Q: What is the target?

A: It is coenzyme PQQ synthesis protein D (PqqD) from Hazenella coriacea, possibly just one domain of it. The binder is a nanobody. All structures and outcomes here come from computation, with no experiment behind them.

Q: These are the sequences, each numbered straight along its chain.

Target: MVFSKKKSKQNIFDMIPVLKSEYILQPLPQAPEKLKILLPRKNWIEKLSIRFLKQPKYRTVHLDSLGSFVLKNCEGRYTVAELGEEIKKNFSGDAEPIFPRLIKFLEIVEANGWIYWIERSE

Starting nanobody: QVQLVESGGGLVQAGGSLRLSCAASGSIFSIHVMGWYRQAPGKQRELVAVITSSGFPNYADSVEGRSTISSDNAKNTVYLQLSSLKPEDTAVYYCNALINESPDADRPKRYWGQGTQVTVSS

Where is the site?

A: It spans target residues V18 to P27, L35, K72 to R77 and Y116 to I118, mixing strands, loops and a little helix. The nanobody's CDR1 meets S21, Y116 and E75. Its CDR2 covers I24, L25, L35, K72 and E75, and its CDR3 reaches V18, G76, Y116 and I118. Framework residue L47 rests against the target's R77.

Q: Each mutant is compared with the working design, initially this nanobody. What does D106→E/R110→K in CDR3 do?

A: It is predicted to be harmful. The binder's D106 only grazes the target's Y116, while R110 hydrogen-bonds to the backbone of G76. Lysine may reproduce that bond poorly, but the mutant has no reliable placement, and neither edit is tested alone.

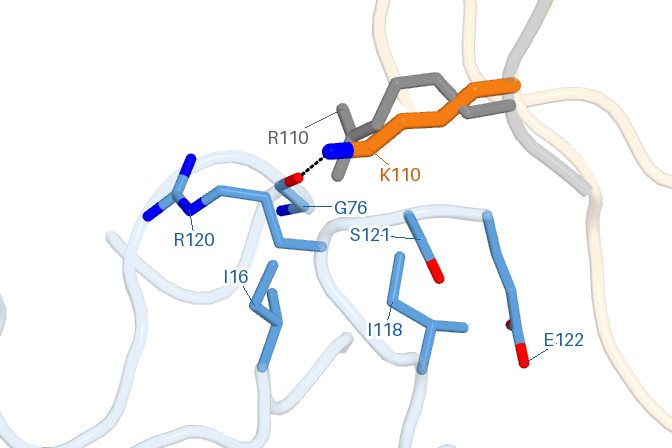
R110→K near the target's G76 and I118, with the old side chain gray, the new one orange and target residues blue. In every panel, a dashed line is a polar contact in that particular model; the description keeps to bonds found in a majority of the models.

Q: What about V33→R in CDR1?

A: This is predicted to improve binding. Valine simply lies against the target's E75, whereas arginine adds a salt bridge and a hydrogen bond to its backbone. That pairing plausibly outweighs the hydrogen bonds the binder's N58 loses to K72 and E75. The mutant becomes the working design.

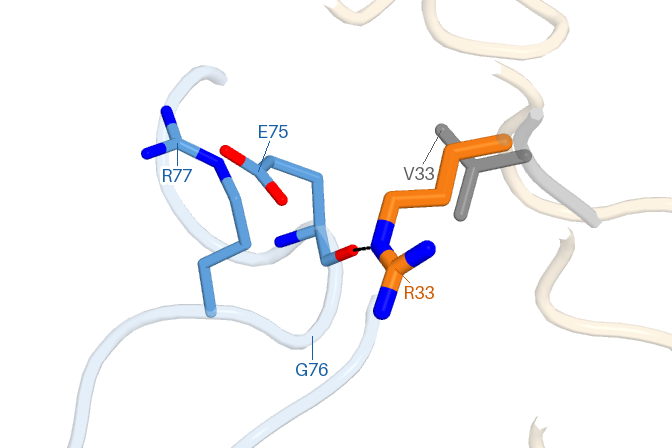
V33→R beside the target's E75, G76 and R77.

Q: And V50→H/L98→F, in CDR2 and CDR3?

A: The pair is predicted to be strongly deleterious. In the working design, V50 touches the target's R77, and L98 sits against V18 and I118. Both edits introduce rings that could crowd the interface, though no dependable complex emerges to show it.

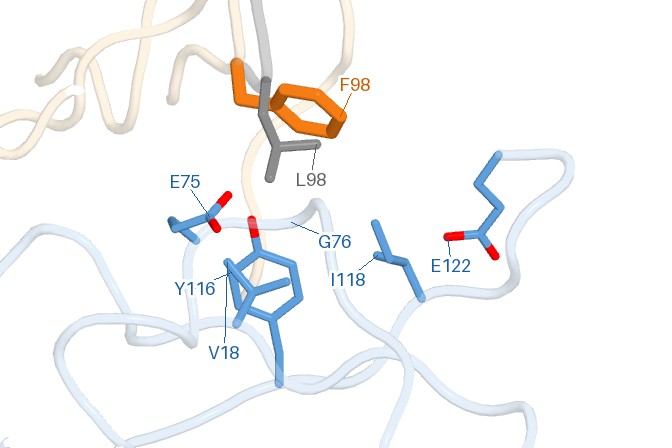
L98→F with the target's V18, Y116 and I118.

Q: How does I31→A/K109→D fare?

A: It is predicted to impair binding severely. I31 in CDR1 just brushes the target's S21, and K109 in CDR3 has no lasting partner, so contacts do not explain this. Altered loop shape or the charge reversal might matter, but the mutant's position is uncertain.

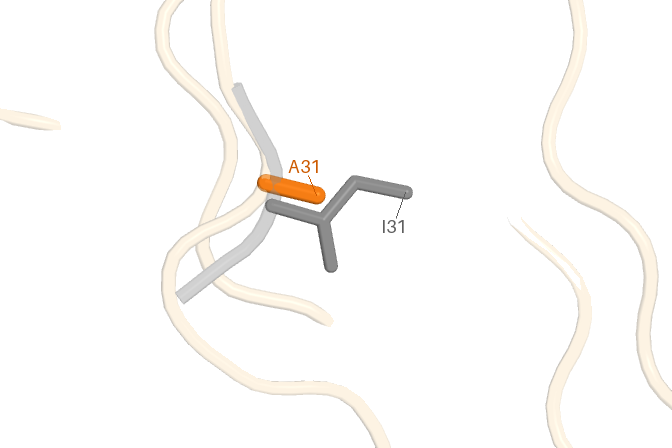
I31→A, with no target residue close enough to draw.

Q: What happens with L98→Y?

A: It is predicted to be very harmful, and the nanobody no longer docks convincingly. Leucine's hydrophobic contact with the target's V18 and I118 probably leaves little room for a rigid ring with a polar tip.

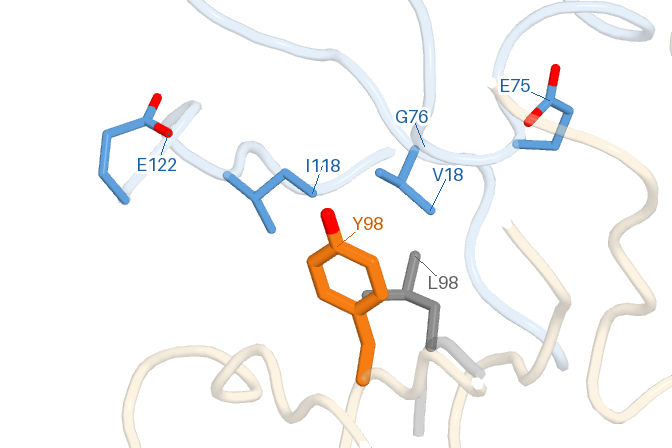
L98→Y near the target's V18, G76 and I118.

Q: What of H32→N/R107→K, in CDR1 and CDR3?

A: Together they are predicted to be beneficial. H32 leans on the target's V18, K20, S21 and Y116, whereas the smaller N32 hydrogen-bonds to the backbone of L19. K107 keeps arginine's contact with I118 and adds Y116. The binder's R33 also bonds to the L19 backbone, giving up its salt bridge and hydrogen bond with E75 while still touching it. Backbone anchoring may explain the gain, but neither edit can take sole credit. Both join the working design.

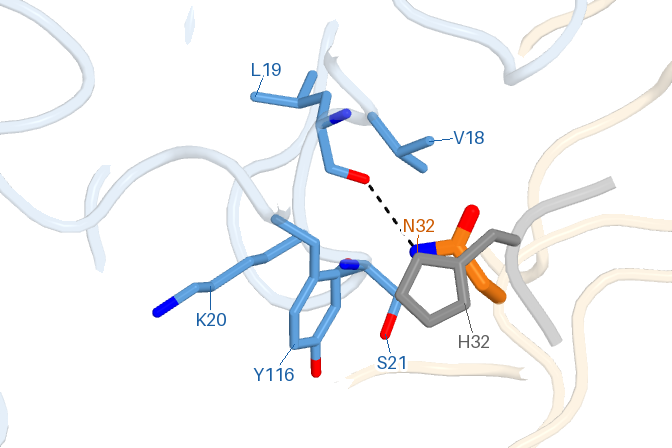
H32→N among the target's V18, L19, K20, S21 and Y116.

Q: How about L98→V/D106→Q in CDR3?

A: This mutant is predicted to be highly deleterious. L98 now contacts the target's V18, and D106 skims Y116. Valine may be too short to reach V18, but without a trustworthy pose, and with two edits, that remains a guess.

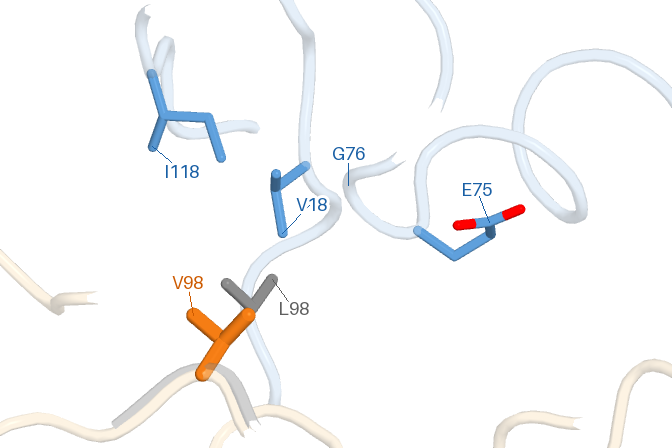
L98→V, overlaid on the earlier design's pose, near the target's V18 and I118.

Q: What does F56→L/N58→V do in CDR2?

A: It is predicted to impair binding greatly. F56 spreads across the target's L25, L35 and K72, and N58 also touches K72. Shrinking the ring and removing the neighboring amide may weaken this whole patch, although the mutant cannot be placed reliably.

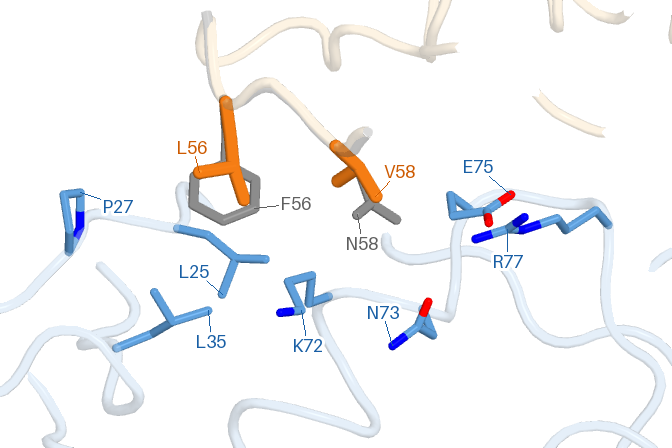
F56→L and N58→V, overlaid on the earlier design's pose, by the target's L25, L35 and K72.

Q: And F56→L alone?

A: It is predicted to be harmful, though less so than the pair. Leucine keeps the target's L25 but loses L35 and K72, and a new hydrogen bond from the binder's N58 to E75 apparently cannot compensate. The difference suggests that N58→V adds damage in the double mutant.

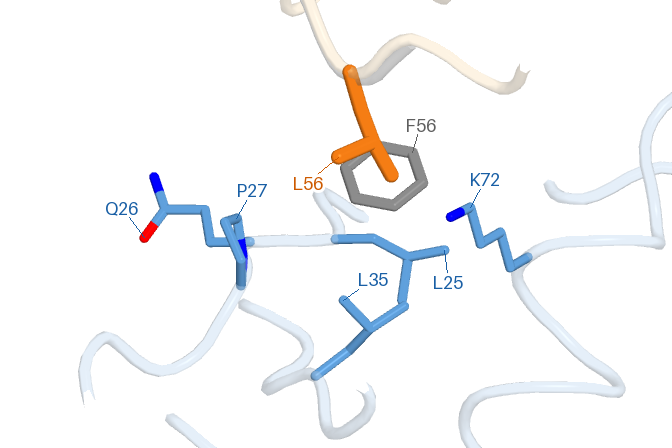
F56→L facing the target's L25, L35 and K72.

Q: What comes of R110→Y?

A: A large drop in binding is predicted. Tyrosine keeps the hydrogen bond to the target's G76 backbone and adds contact with I118. Elsewhere, R33 switches from the L19 backbone to that of E75, S54 leaves I24 and N58 leaves K72. The ring may shift the whole nanobody, or arginine's charge may be missed.

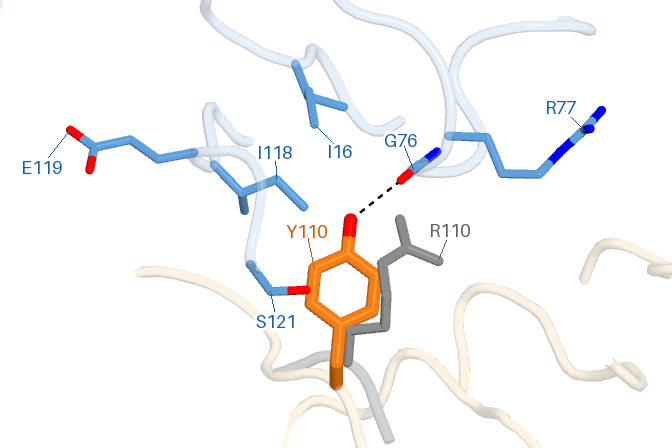
R110→Y near the target's G76, R77 and I118.

Q: How does S54→V/P108→L do, in CDR2 and CDR3?

A: It is predicted to be strongly harmful. V54 still touches the target's I24, and L108 adds V18 to proline's contact with Y116. However, the binder's N32 loses its bond to L19, and F56 loses L35 and K72. Extra hydrophobic bulk seems to come at the expense of established contacts, though either edit could be responsible.

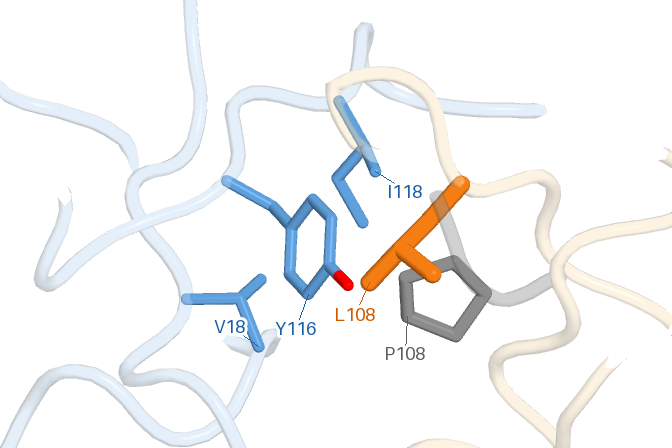
P108→L beside the target's V18, Y116 and I118.

Q: What about S53→R in CDR2?

A: It is predicted to be neutral. Serine and arginine alike only graze the target's S21, so the long side chain probably finds room in solvent. The working design is unchanged.

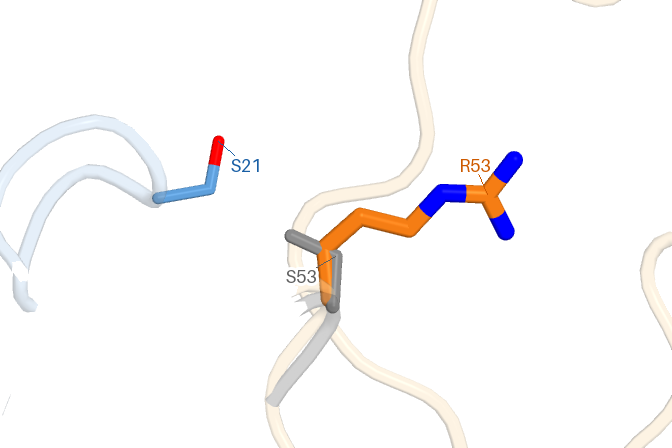
S53→R near the target's S21.

Q: And R33→N?

A: That edit is predicted to impair binding. Arginine lies along the target's E75 and bonds to the L19 backbone, while asparagine bonds to the E75 backbone instead. The binder's S54 gains a bond to L25, but N58 loses K72. Arginine's reach and positive charge appear to suit this acidic spot better.

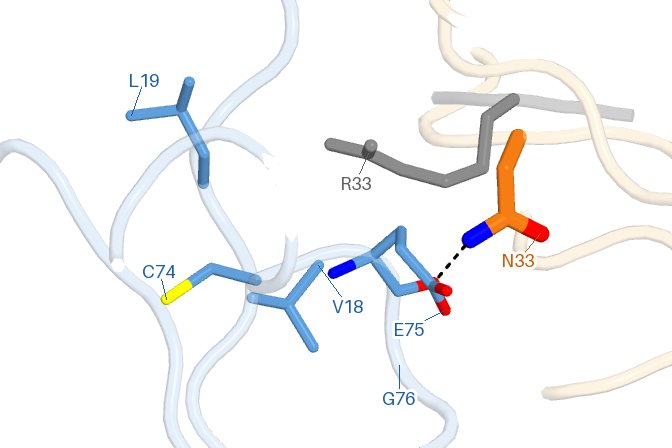
R33→N with the target's L19, C74 and E75.

Q: What does K107→T do?

A: It is predicted to be deleterious. Lysine's long chain lies against the target's Y116 and I118, whereas threonine hardly reaches them or W117. The binder's R33 also lets go of L19. Length probably matters here, and charge may too.

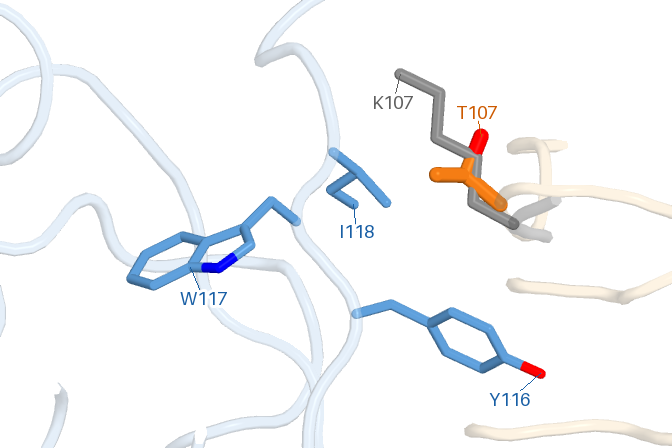
K107→T by the target's Y116, W117 and I118.

Q: How about F56→W/P108→V?

A: The prediction is that they are harmful together. Tryptophan keeps the target's L25 but trades L35 and K72 for Q26 and P27, suggesting that the larger ring sits differently. V108 retains Y116, while the binder's K107 loses I118. New polar contacts, including a salt bridge from D106 to the target's K20, do not offset the changes, and the edits' effects cannot be separated.

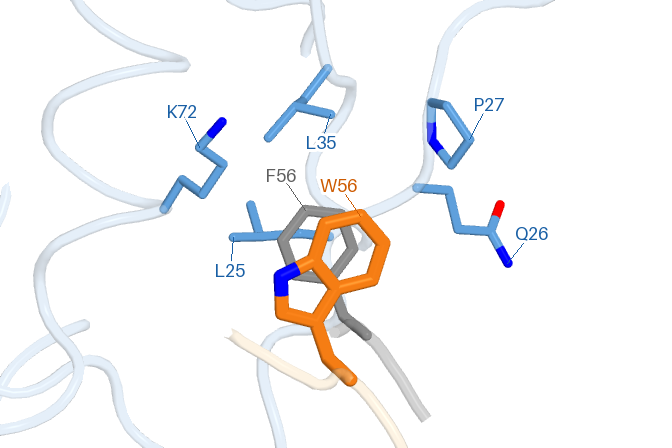
F56→W among the target's L25, Q26, P27, L35 and K72.

Q: What happens with N58→E/K107→I?

A: Binding is predicted to be badly impaired. N58 ordinarily touches the target's K72, and K107 covers Y116 and I118. Glutamate might be repelled by nearby E75, and isoleucine lacks lysine's reach and charge, but no settled pose supports either idea.

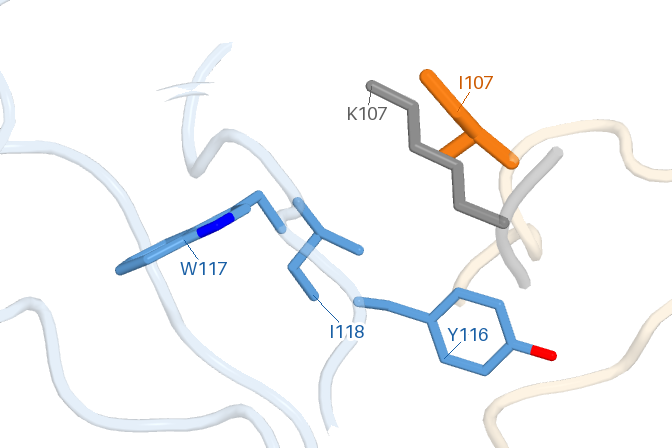
K107→I, overlaid on the earlier design's pose, near the target's Y116, W117 and I118.

Q: What of R110→W?

A: It is predicted to be very deleterious, leaving no credible docking arrangement. As with tyrosine, a bulky neutral ring seems a poor substitute for the flexible arginine that bonds to the target's G76 backbone.

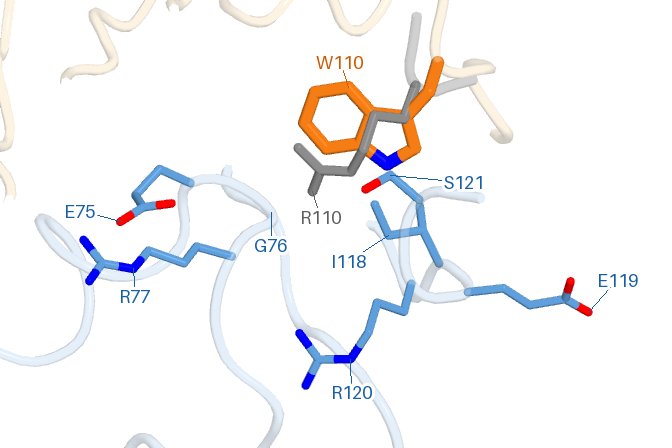
R110→W near the target's G76, R77 and I118.

Q: And L98→F alone?

A: This is predicted to be severely harmful. Leucine rests on the target's V18, while the phenylalanine mutant has no well-defined position. Since tyrosine behaves similarly, ring shape and bulk are likelier causes than a hydroxyl group.

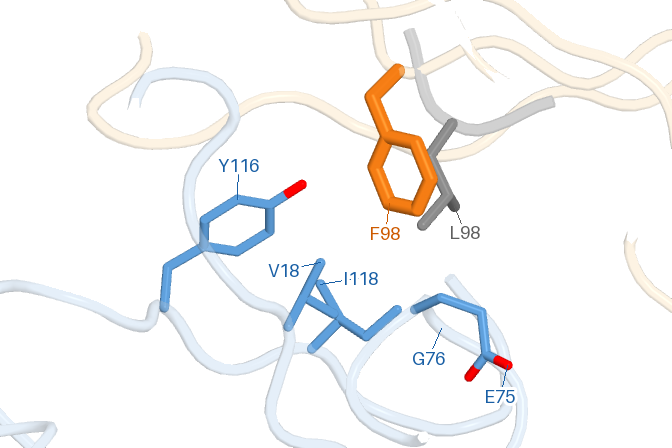
L98→F beside the target's V18, Y116 and I118.

Q: Which design is best overall?

A: The one carrying H32→N/V33→R/R107→K. It is predicted to bind far better than the start, although its modelled interface is only moderately certain.

Its sequence is: QVQLVESGGGLVQAGGSLRLSCAASGSIFSINRMGWYRQAPGKQRELVAVITSSGFPNYADSVEGRSTISSDNAKNTVYLQLSSLKPEDTAVYYCNALINESPDADKPKRYWGQGTQVTVSS

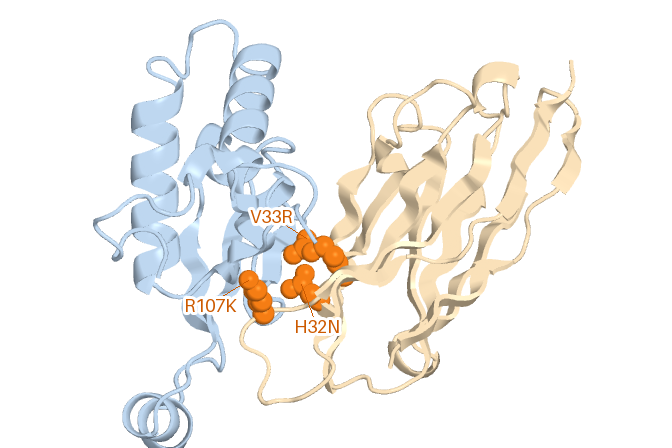
The final complex, with the target pale blue, the binder pale orange and side chains that differ from the start as orange spheres.

Q: What does this target want from a binder?

A: The predictions favor hydrogen bonds to its backbone alongside closely fitted hydrophobic contacts. In CDR1, they favor a small amide at 32 and arginine at 33, both bonding to the target's L19, with the arginine also against E75. In CDR2, F56 spans the target's L25, L35 and K72, supported by N58. In CDR3, they favor leucine at 98 against V18, a long basic side chain at 107 over Y116 and I118, and arginine at 110 bonding to G76. Position 53 tolerates arginine without gain.

They argue against aromatic rings at 98 or 110 and against shorter side chains at 33, 56 or 107. Replacing S54, N58 or P108 also looks risky, though that evidence comes only from paired edits. A new contact deserves caution when it displaces those already holding the nanobody in place.